The binder covers a surface of a transposase, or possibly one domain of it, built from exposed β-strand, adjoining loops and a neighboring helix. Aromatic side chains lie there among many arginines and lysines.

Target sequence: MDILRHSYRKKGQIEFWFDEFPHSPAVLTPIRHYYFVRYVKWSRHDPPVTRKDLEKMEILANTMLGTLQDYRKRKAYKSPLS

Starting antibody Fv: VH: QVQLQESGPGLVKPSETLSLTCTVSGGSISSDDYAWGWIRQPPGKGLEWIGSILFREDTAYNPSLKSRVTISVDTSKNQFSLKMNSMTAADTAVYYCARLDDSGDGYRVRLDGQSFAYWGQGTLVTVSS VL: QSALTQPPSVSGAPGQRVAISCTGSSANLGERTYVHWYQQLPRTAPKLLIYGDDKRPSGVPDRFSGSQSGTSASLVITGLQPEDEADYFCQSFDFDDEALVFGTGTKVTVL

A model of the two together, with the target as the first chain:
Amino acid sequence: MDILRHSYRKKGQIEFWFDEFPHSPAVLTPIRHYYFVRYVKWSRHDPPVTRKDLEKMEILANTMLGTLQDYRKRKAYKSPLS
Amino acid sequence: QVQLQESGPGLVKPSETLSLTCTVSGGSISSDDYAWGWIRQPPGKGLEWIGSILFREDTAYNPSLKSRVTISVDTSKNQFSLKMNSMTAADTAVYYCARLDDSGDGYRVRLDGQSFAYWGQGTLVTVSS
Amino acid sequence: QSALTQPPSVSGAPGQRVAISCTGSSANLGERTYVHWYQQLPRTAPKLLIYGDDKRPSGVPDRFSGSQSGTSASLVITGLQPEDEADYFCQSFDFDDEALVFGTGTKVTVL
């Protein structure tokens, strides 16, 4: 899976297109120090998006954005609300 | 099996703030797999999504209500809550809490694929002078 | 505020087939959306009936089926039963509003 392109949105959101899902951009949103997939504009012309695909999308996007280290630590901390 | 139960006042005066709580049992509200939402239904009318709290403190609100709605979580009580300011007679409705599930393939919770899989029984909120 | 359009009512005799349409726009019902359906029996909470366009949760009879094509979705009830008399709502996500949206609702009457 590779990034094809990205586009900046309002509120710090970023759309990413991936080669395995060329018709289905993922909308990433910042939380604290990293990005996560908030939703995918999924197209029926693309394969179903699995949980592993979402994790790959997040890894690739956070790598490109320079936030991968914070992203990898995300499971080491509880949310203040969890 | 997860169960949801609404609690709060059945009567609210105009201009006051509605405060409702949903208690979750048979499951954890702090799971990253689910979102938790509020829906309302005026008597004899259709369903309206109010808002949802997603994992990691992210929230999404109905744009028509966003300016007066806050959804929050209390993980120590396994509860999530709705506050709605500036209540009017038009806000008289049955209020439901619900768990949101994705499209059922075990995907991580995403707003665009979510269904309201489990509902509370609902609580009637009347706004009257 | 956008909503999905449904007929206000449909009716049928026991054993008949009824179909409920759900119509939207490319922003909320099309190649980019899942459509879900809910049954609301009188004086009860809604219940998830169909999810992901055409999937039935455990316990939902196979006489309920869903489909989507273009900017329309359909719920079909075959072998109509008296207990199917209820309100039915479709639901999707609107990408322009970034909001979960319900249909206007359809009352099914069993004659």
């Amino acid at each position: 899976m590779d990034i094809l392109r990205h586009s900046y949105r309002k509120k710090g959101q970023i759309e990413f297109w991936f080669d395995e899902f060329p018709h289905s951009p993922a909308v990433l949103t910042p939380i604290r120090h990293y990005y996560f997939v908030r939703y995918v504009k999924w197209s029926r012309h693309d394969p179903p998006v699995t949980r592993k695909d979402l994790e790959k999308m997040e890894i690739l996007a956070n790598t490109m954005l320079g936030t991968l280290q914070d992203y990898r630590k995300r499971k080491a901390y509880k949310s203040p609300l969890s | 099996q997860v169960q949801l139960q609404e609690s709060g006042p059945g009567l609210v005066k105009p201009s006051e703030t509605l405060s409702l709580t949903c208690t979750v049992s048979g499951g954890s509200i702090s799971s990253d797999d689910y979102a938790w939402g509020w829906i309302r239904q005026p008597p004899g009318k259709g369903l309206e999504w109010i808002g949802s709290i997603l994992f990691r403190e992210d929230t999404a609100y109905n744009p028509s209500l966003k300016s007066r709605v806050t959804i929050s979580v209390d993980t120590s009580k396994n509860q999530f809550s709705l506050k709605m300011n500036s209540m009017t007679a038009a806000d008289t409705a049955v209020y439901y809490c619900a768990r949101l599930d994705d499209s059922g393939d075990g995907y991580r919770v995403r707003l665009d694929g979510q269904s309201f899989a489990y509902w509370g029984q609902g609580t009637l909120v009347t706004v009257s002078s | 505020q956008s909503a999905l359009t449904q007929p206000p009512s449909v009716s049928g005799a026991p054993g008949q087939r009824v179909a409920i349409s759900c119509t939207g726009s490319s922003a909320n019902l099309g190649e980019r959306t899942y459509v879900h359906w809910y049954q609301q029996l009188p004086r009860t909470a809604p219940k998830l009936l169909i999810y992901g366009d055409d999937k039935r949760p455990s316990g939902v009879p196979d006489r309920f089926s869903g489909s989507q094509s273009g900017t329309s979705a359909s719920l079909v009830i075959t072998g109509l039963q008296p207990e199917d008399e209820a309100d039915y709502f479709c639901q999707s996500f609107d990408f322009d509003d970034e909001a979960l949206v319900f249909g206007t609702g359809t009352k099914v009457t069993v004659l």

Nothing here is measured in a lab: the structures and the effect of every swap come from computational prediction. Numbering is sequential along each chain, rather than by an antibody scheme. H: and L: mark the binder's heavy and light chains, and unprefixed residues are the target's. Each round is compared with the working design, the best so far.

## Round 1: H:D58E/L:F93E/L:E98F

H:Asp58 in CDR-H2 lies against Phe36 and pairs with Arg38. In CDR-L3, L:Phe93 and L:Glu98 both contact Tyr39, and the glutamate also pairs with Arg9. The triple swap is predicted to weaken binding severely. It yields no reliable pose, so disruption around Tyr39 is only a guess at the cause.

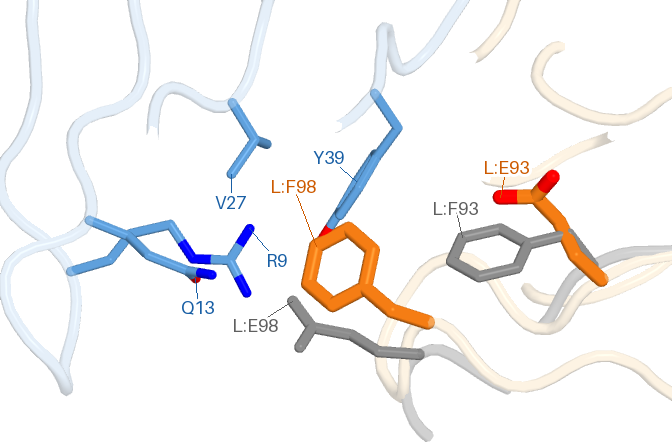
L:E98F/L:F93E overlaid on the earlier pose near Arg9, Gln13, Val27 and Tyr39, with old side chains gray, new ones orange and target residues blue. The close-ups each come from a single predicted structure, whose polar contacts are dashed; the text follows the consensus of the predictions, so the two can differ.

## Round 2: H:G106D/H:D112N

In CDR-H3, H:Gly106 grazes Arg51, while H:Asp112 rests on Tyr39 and Val40. This pair ranks far higher and becomes the working design.

H:Asp106 only brushes Val49 and Thr50, but H:Asn112 hydrogen-bonds to the Val40 backbone. H:Arg108 and H:Val109 gain main-chain bonds to Val49 and Val40. Asparagine can donate a hydrogen bond where aspartate cannot, which may help seat the loop, though neither swap is tested alone.

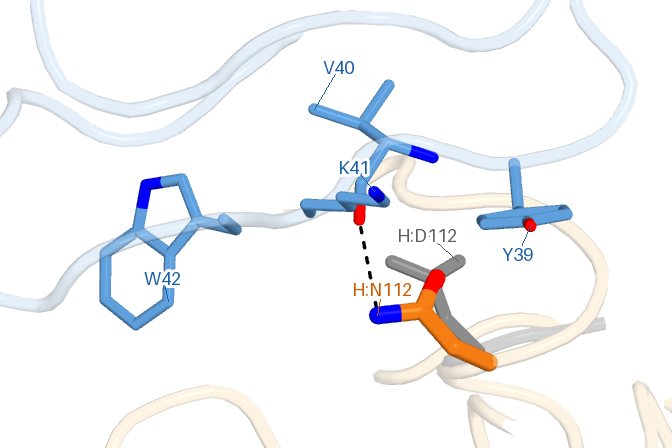
H:D112N beside Tyr39, Val40, Lys41 and Trp42.

## Round 3: H:F55Y/H:D106H/L:F93Y

H:Phe55 in CDR-H2 contacts Phe36, H:Asp106 skims Val49 and Thr50, and L:Phe93 leans on Tyr39. The variant is expected to be a much weaker binder.

H:Tyr55 keeps Phe36, but L:Tyr93 nearly loses Tyr39. H:His106 reaches Trp42, Pro48 and the Val49 backbone, while the Val49 main-chain bond passes from H:Arg108 to H:Tyr107. A rearranged loop tip or the looser hold on Tyr39 could be responsible.

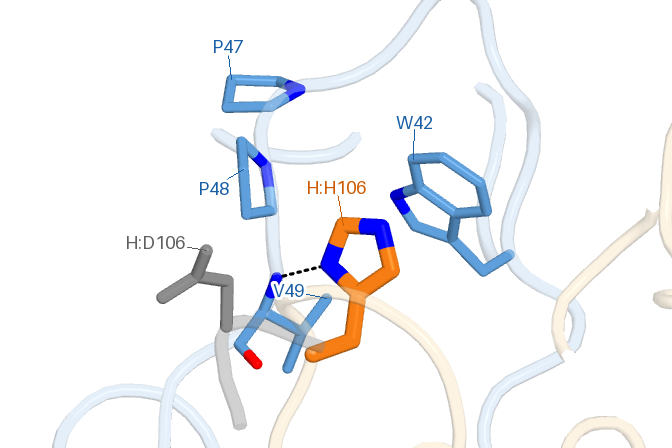
H:D106H near Trp42, Pro48 and Val49, with the old binder overlaid on the new pose.

## Round 4: H:L54N/H:R56N/H:L111W

In CDR-H2, H:Leu54 touches Arg38 and H:Arg56 touches Lys78. H:Leu111 in CDR-H3 bonds main chain to main chain with Arg38 and contacts Tyr39. Together the swaps are predicted to impair binding greatly.

Neither asparagine makes a substantial contact. H:Trp111 lies against Arg38 and Tyr39 without the backbone bond, and H:Val109 loses its bond to Val40. The strand pairing seems to loosen, but no one swap can be blamed.

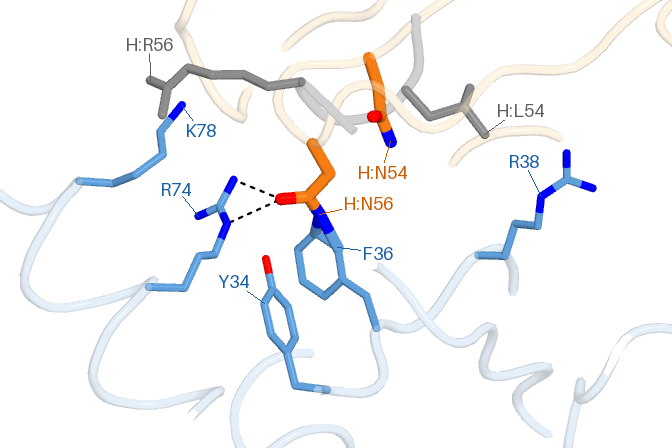
H:R56N/H:L54N with Tyr34, Phe36, Arg38, Arg74 and Lys78.

## Round 5: H:R108F/H:N112D/L:R32F

H:Arg108 bonds to the Val49 backbone and lies along Thr50, Arg51 and Leu54. H:Asn112 contacts Tyr39 and the Val40 backbone. L:Arg32 in CDR-L1 bonds to the backbones of His23 and Lys41 and rests on Trp42. The result ranks far lower, and no dependable pose emerges. All three swaps remove side-chain hydrogen-bond donors, a plausible but unproven cause.

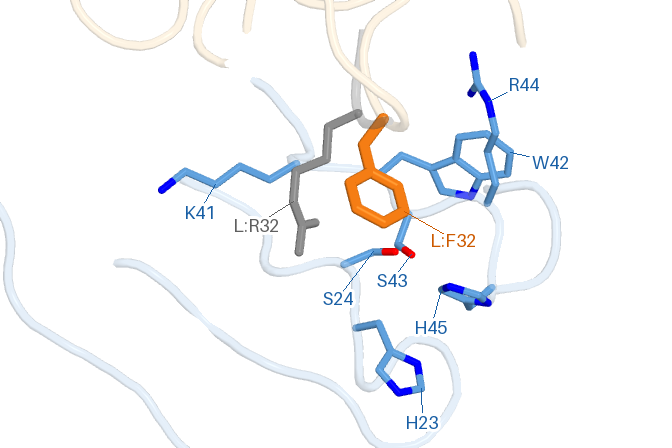
L:R32F overlaid on the earlier pose near His23, Lys41 and Trp42.

## Round 6: H:R110L

H:Arg110, in the middle of CDR-H3, pairs with Glu58, bonds to the Val37 backbone and contacts Arg38, Tyr39 and Leu54. Leucine here is predicted to diminish binding sharply.

Only the Leu54 contact survives. H:Arg108 takes over Glu58, but the loop's main-chain bonds to Val49 and Val40 disappear. The long, charged side chain probably anchors the whole loop.

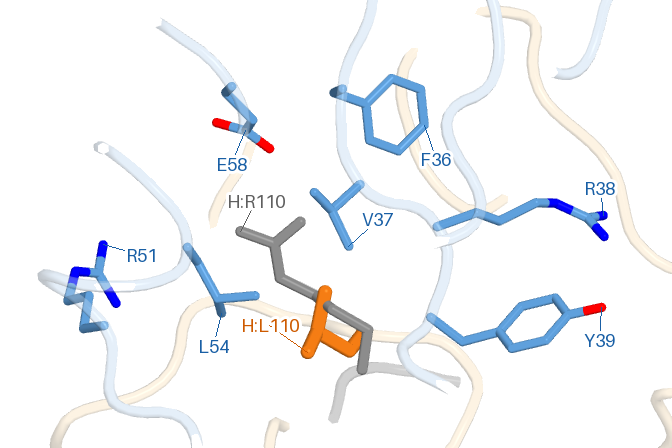
H:R110L among Val37, Arg38, Tyr39, Leu54 and Glu58.

## Round 7: L:F93V

L:Phe93 sets its ring against Tyr39. With valine in its place, the design is expected to bind far more weakly.

L:Val93 has no lasting target contact, and CDR-H3 loses contacts with Pro48, Val40 and Leu54. Valine is hydrophobic but apparently too short, and the ring may also brace the nearby heavy-chain loop.

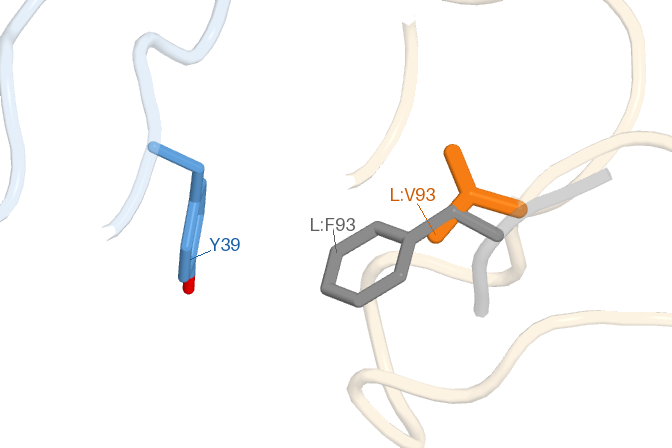
L:F93V next to Tyr39.

## Round 8: H:D33Y/H:L111W/H:Q114L

H:Asp33 in CDR-H1 forms a salt bridge with Arg51. H:Leu111 holds the Arg38 backbone and touches Tyr39, while H:Gln114 in CDR-H3 makes no stable contact. The combination is predicted to strengthen binding, and all three swaps are carried forward.

H:Tyr33 lies against Arg51, and H:Leu114 stays off the target. H:Trp111 rests on Arg38 and, unlike in round 4, keeps the backbone bond. Aromatic rings suit arginine's long, flat-ended side chain, which may explain the gain, although the credit cannot be divided.

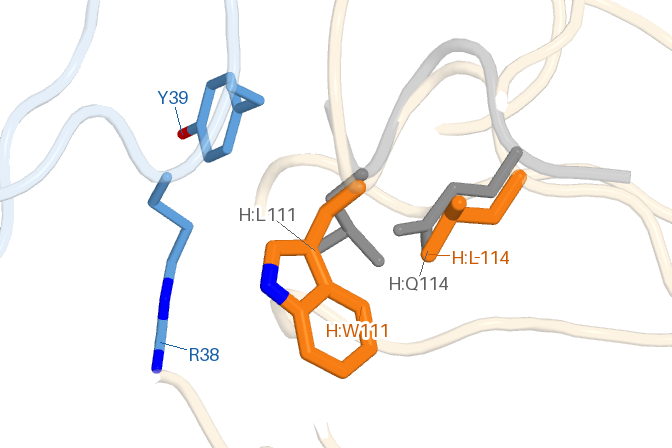
H:L111W/H:Q114L with Arg38 and Tyr39.

## Round 9: H:R110V

H:Arg110 now contacts Val37 and Leu54, still bonding to the Val37 backbone and pairing with Glu58. The valine variant ranks far below the working design.

H:Val110 keeps both hydrophobic contacts but neither polar one, and the pose moves. As with leucine, nonpolar contact alone seems insufficient.

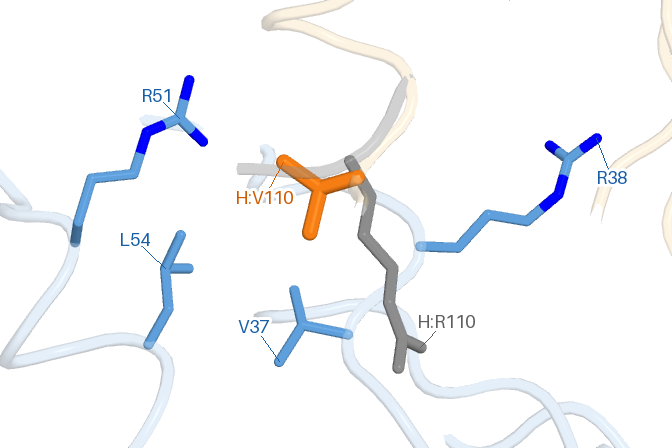
H:R110V near Val37, Arg38, Arg51 and Leu54, with the old binder overlaid on the new pose.

## Round 10: H:R108W/H:R110H

H:Arg108 bonds to the Val49 backbone and runs past Thr50, Leu54 and the like-charged Arg51. H:Arg110 links Val37, Leu54 and Glu58. Replacing both is predicted to weaken binding greatly.

H:Trp108 contacts Arg51, Leu54 and Glu58 but loses the Val49 bond, and H:His110 contacts only Tyr39. Histidine is shorter than arginine and mostly neutral, so the missing Glu58 salt bridge could suffice as an explanation, leaving tryptophan's effect unknown.

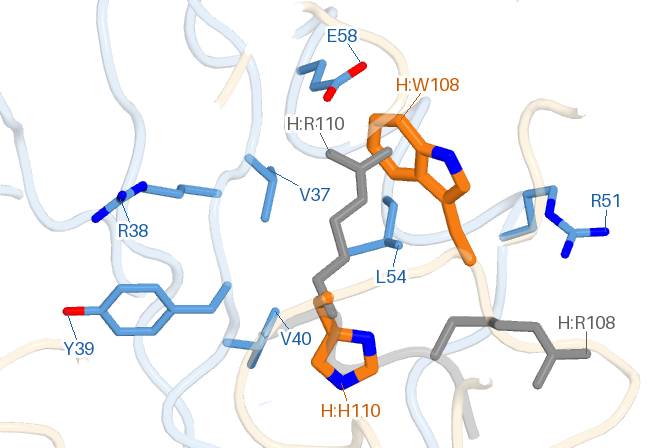
H:R108W/H:R110H near Val37, Tyr39, Arg51, Leu54 and Glu58, with the old binder overlaid on the new pose.

## Round 11: L:Y34H

L:Tyr34 in CDR-L1 makes only glancing contact with Trp42. Histidine is predicted to improve binding and joins the working design.

L:His34 is just as peripheral, but L:Arg32 regains a contact with Trp42 that it lost in round 8. The smaller ring may give that arginine room to settle.

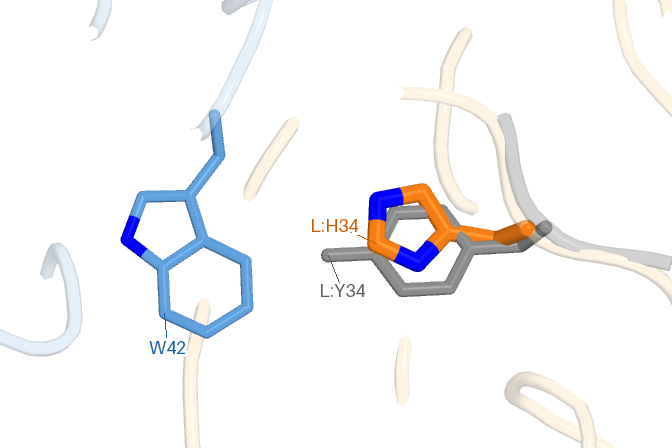
L:Y34H beside Trp42.

## Round 12: H:Y33A

H:Tyr33 rests against Arg51. Trimming it to alanine leaves predicted binding about the same, and tyrosine stays.

H:Ala33 hardly reaches Arg51, while H:Leu54 picks up Phe36. The tyrosine ring looks dispensable, so its contact is unlikely to explain round 8.

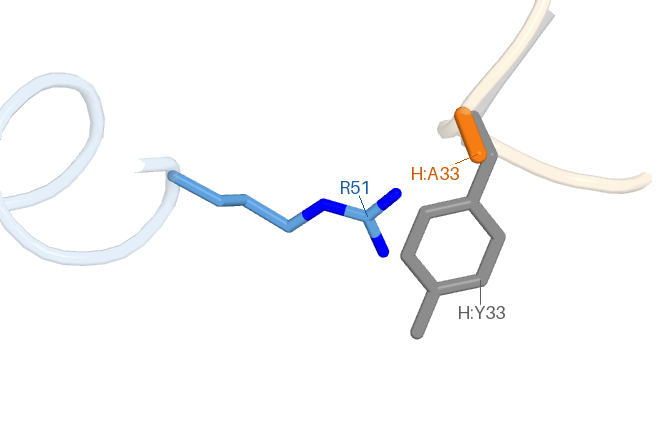
H:Y33A beside Arg51.

## Round 13: H:L54V

H:Leu54 just brushes Phe36. The valine variant is expected to be a weaker binder.

H:Val54 makes no persistent contact, and H:Tyr107 leaves Trp42. These small changes do not clearly explain the drop, though leucine may help shape the binder's loops.

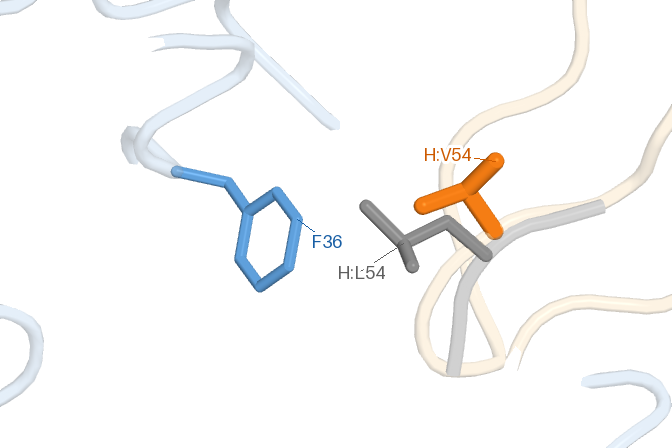
H:L54V near Phe36.

## Round 14: L:R32N/L:F95Y

L:Arg32 bonds to the His23 and Lys41 backbones and lies along Lys41, Trp42 and Ser43. L:Phe95 in CDR-L3 contacts Tyr39 and Lys41. This pair ranks lower.

L:Asn32 keeps everything except Ser43, and L:Tyr95 keeps both partners. With so little lost, the contacts offer no clear reason.

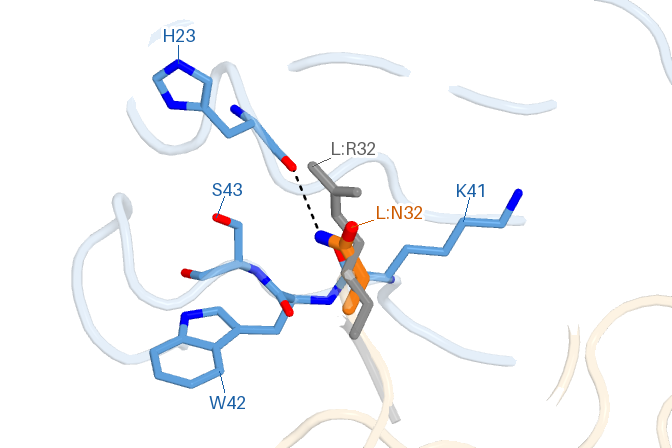
L:R32N with His23, Lys41, Trp42 and Ser43.

## Round 15: H:Y33D/H:W111L/H:G113A

H:Tyr33 touches Arg51, H:Trp111 holds Arg38 by side chain and backbone, and H:Gly113 in CDR-H3 has no regular target contact. Reverting the first two and adding a methyl group to the third is predicted to impair binding heavily.

H:Asp33 restores the salt bridge, H:Leu111 keeps the backbone bond but turns to Tyr39, and H:Ala113 stays off the target. The pose shifts, costing contacts with Ile31, Tyr34 and Trp42. The loop may need glycine's flexibility, but the reversions could contribute too.

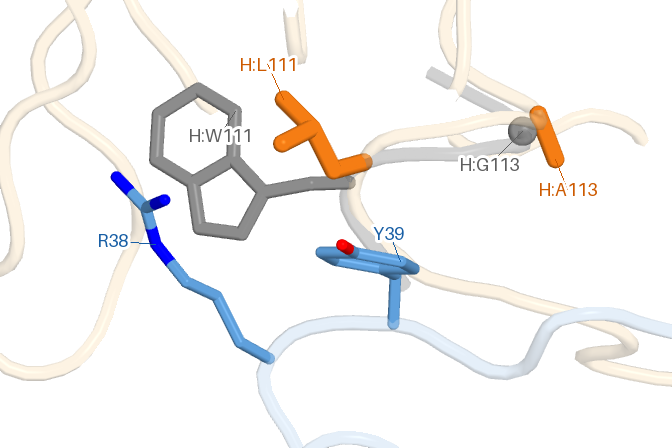
H:W111L/H:G113A with Arg38 and Tyr39.

## Round 16: H:F55I

H:Phe55 meets Phe36 ring to ring. Isoleucine is predicted to diminish binding.

H:Ile55 no longer holds the target, H:Asp58 leaves Ile31, and H:Arg110 loses its packing against Val37. A branched aliphatic side chain probably lacks the ring's reach.

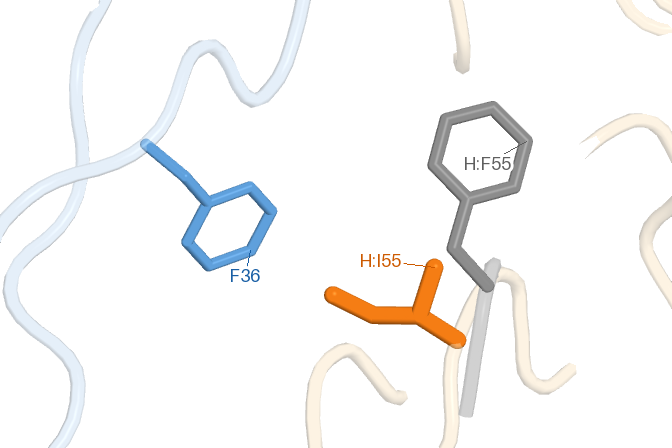
H:F55I next to Phe36.

## What this surface asks of a binder

The best design is that of round 11, carrying H:D33Y/H:G106D/H:L111W/H:D112N/H:Q114L/L:Y34H. It ranks far above the start, and its predicted interface is confident.

Final sequence: VH: QVQLQESGPGLVKPSETLSLTCTVSGGSISSDYYAWGWIRQPPGKGLEWIGSILFREDTAYNPSLKSRVTISVDTSKNQFSLKMNSMTAADTAVYYCARLDDSGDDYRVRWNGLSFAYWGQGTLVTVSS VL: QSALTQPPSVSGAPGQRVAISCTGSSANLGERTHVHWYQQLPRTAPKLLIYGDDKRPSGVPDRFSGSQSGTSASLVITGLQPEDEADYFCQSFDFDDEALVFGTGTKVTVL

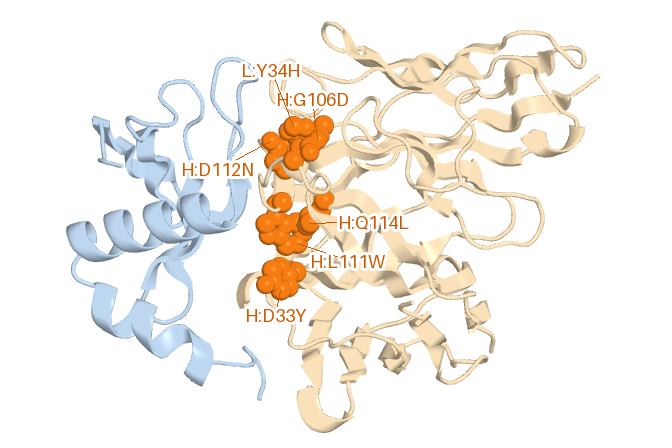
The final complex, with the target pale blue, the binder pale orange and side chains that differ from the start as orange spheres.

The predictions favor a CDR-H3 that pairs with the target's backbone, through H:Arg108 at Val49, H:Val109 and H:Asn112 at Val40, and H:Trp111 at Arg38. The clearest side-chain preference is for H:Arg110, long enough to cross Leu54, bond to Val37 and pair with Glu58.

Around that core, they favor phenylalanines at H:55 against Phe36 and at L:93 against Tyr39, leucine at H:54, and histidine over tyrosine at L:34. H:Asp58 and L:Glu98 offer acidic partners to Arg38, while L:Arg32 and L:Phe95 meet the target around Lys41, though these four are changed only in combinations. H:33 accepts tyrosine or alanine.

The swaps to avoid, on these predictions, are those that remove the reach and charge of H:Arg110, trade the rings at H:55 or L:93 for branched aliphatic side chains, or loosen the backbone pairing of CDR-H3.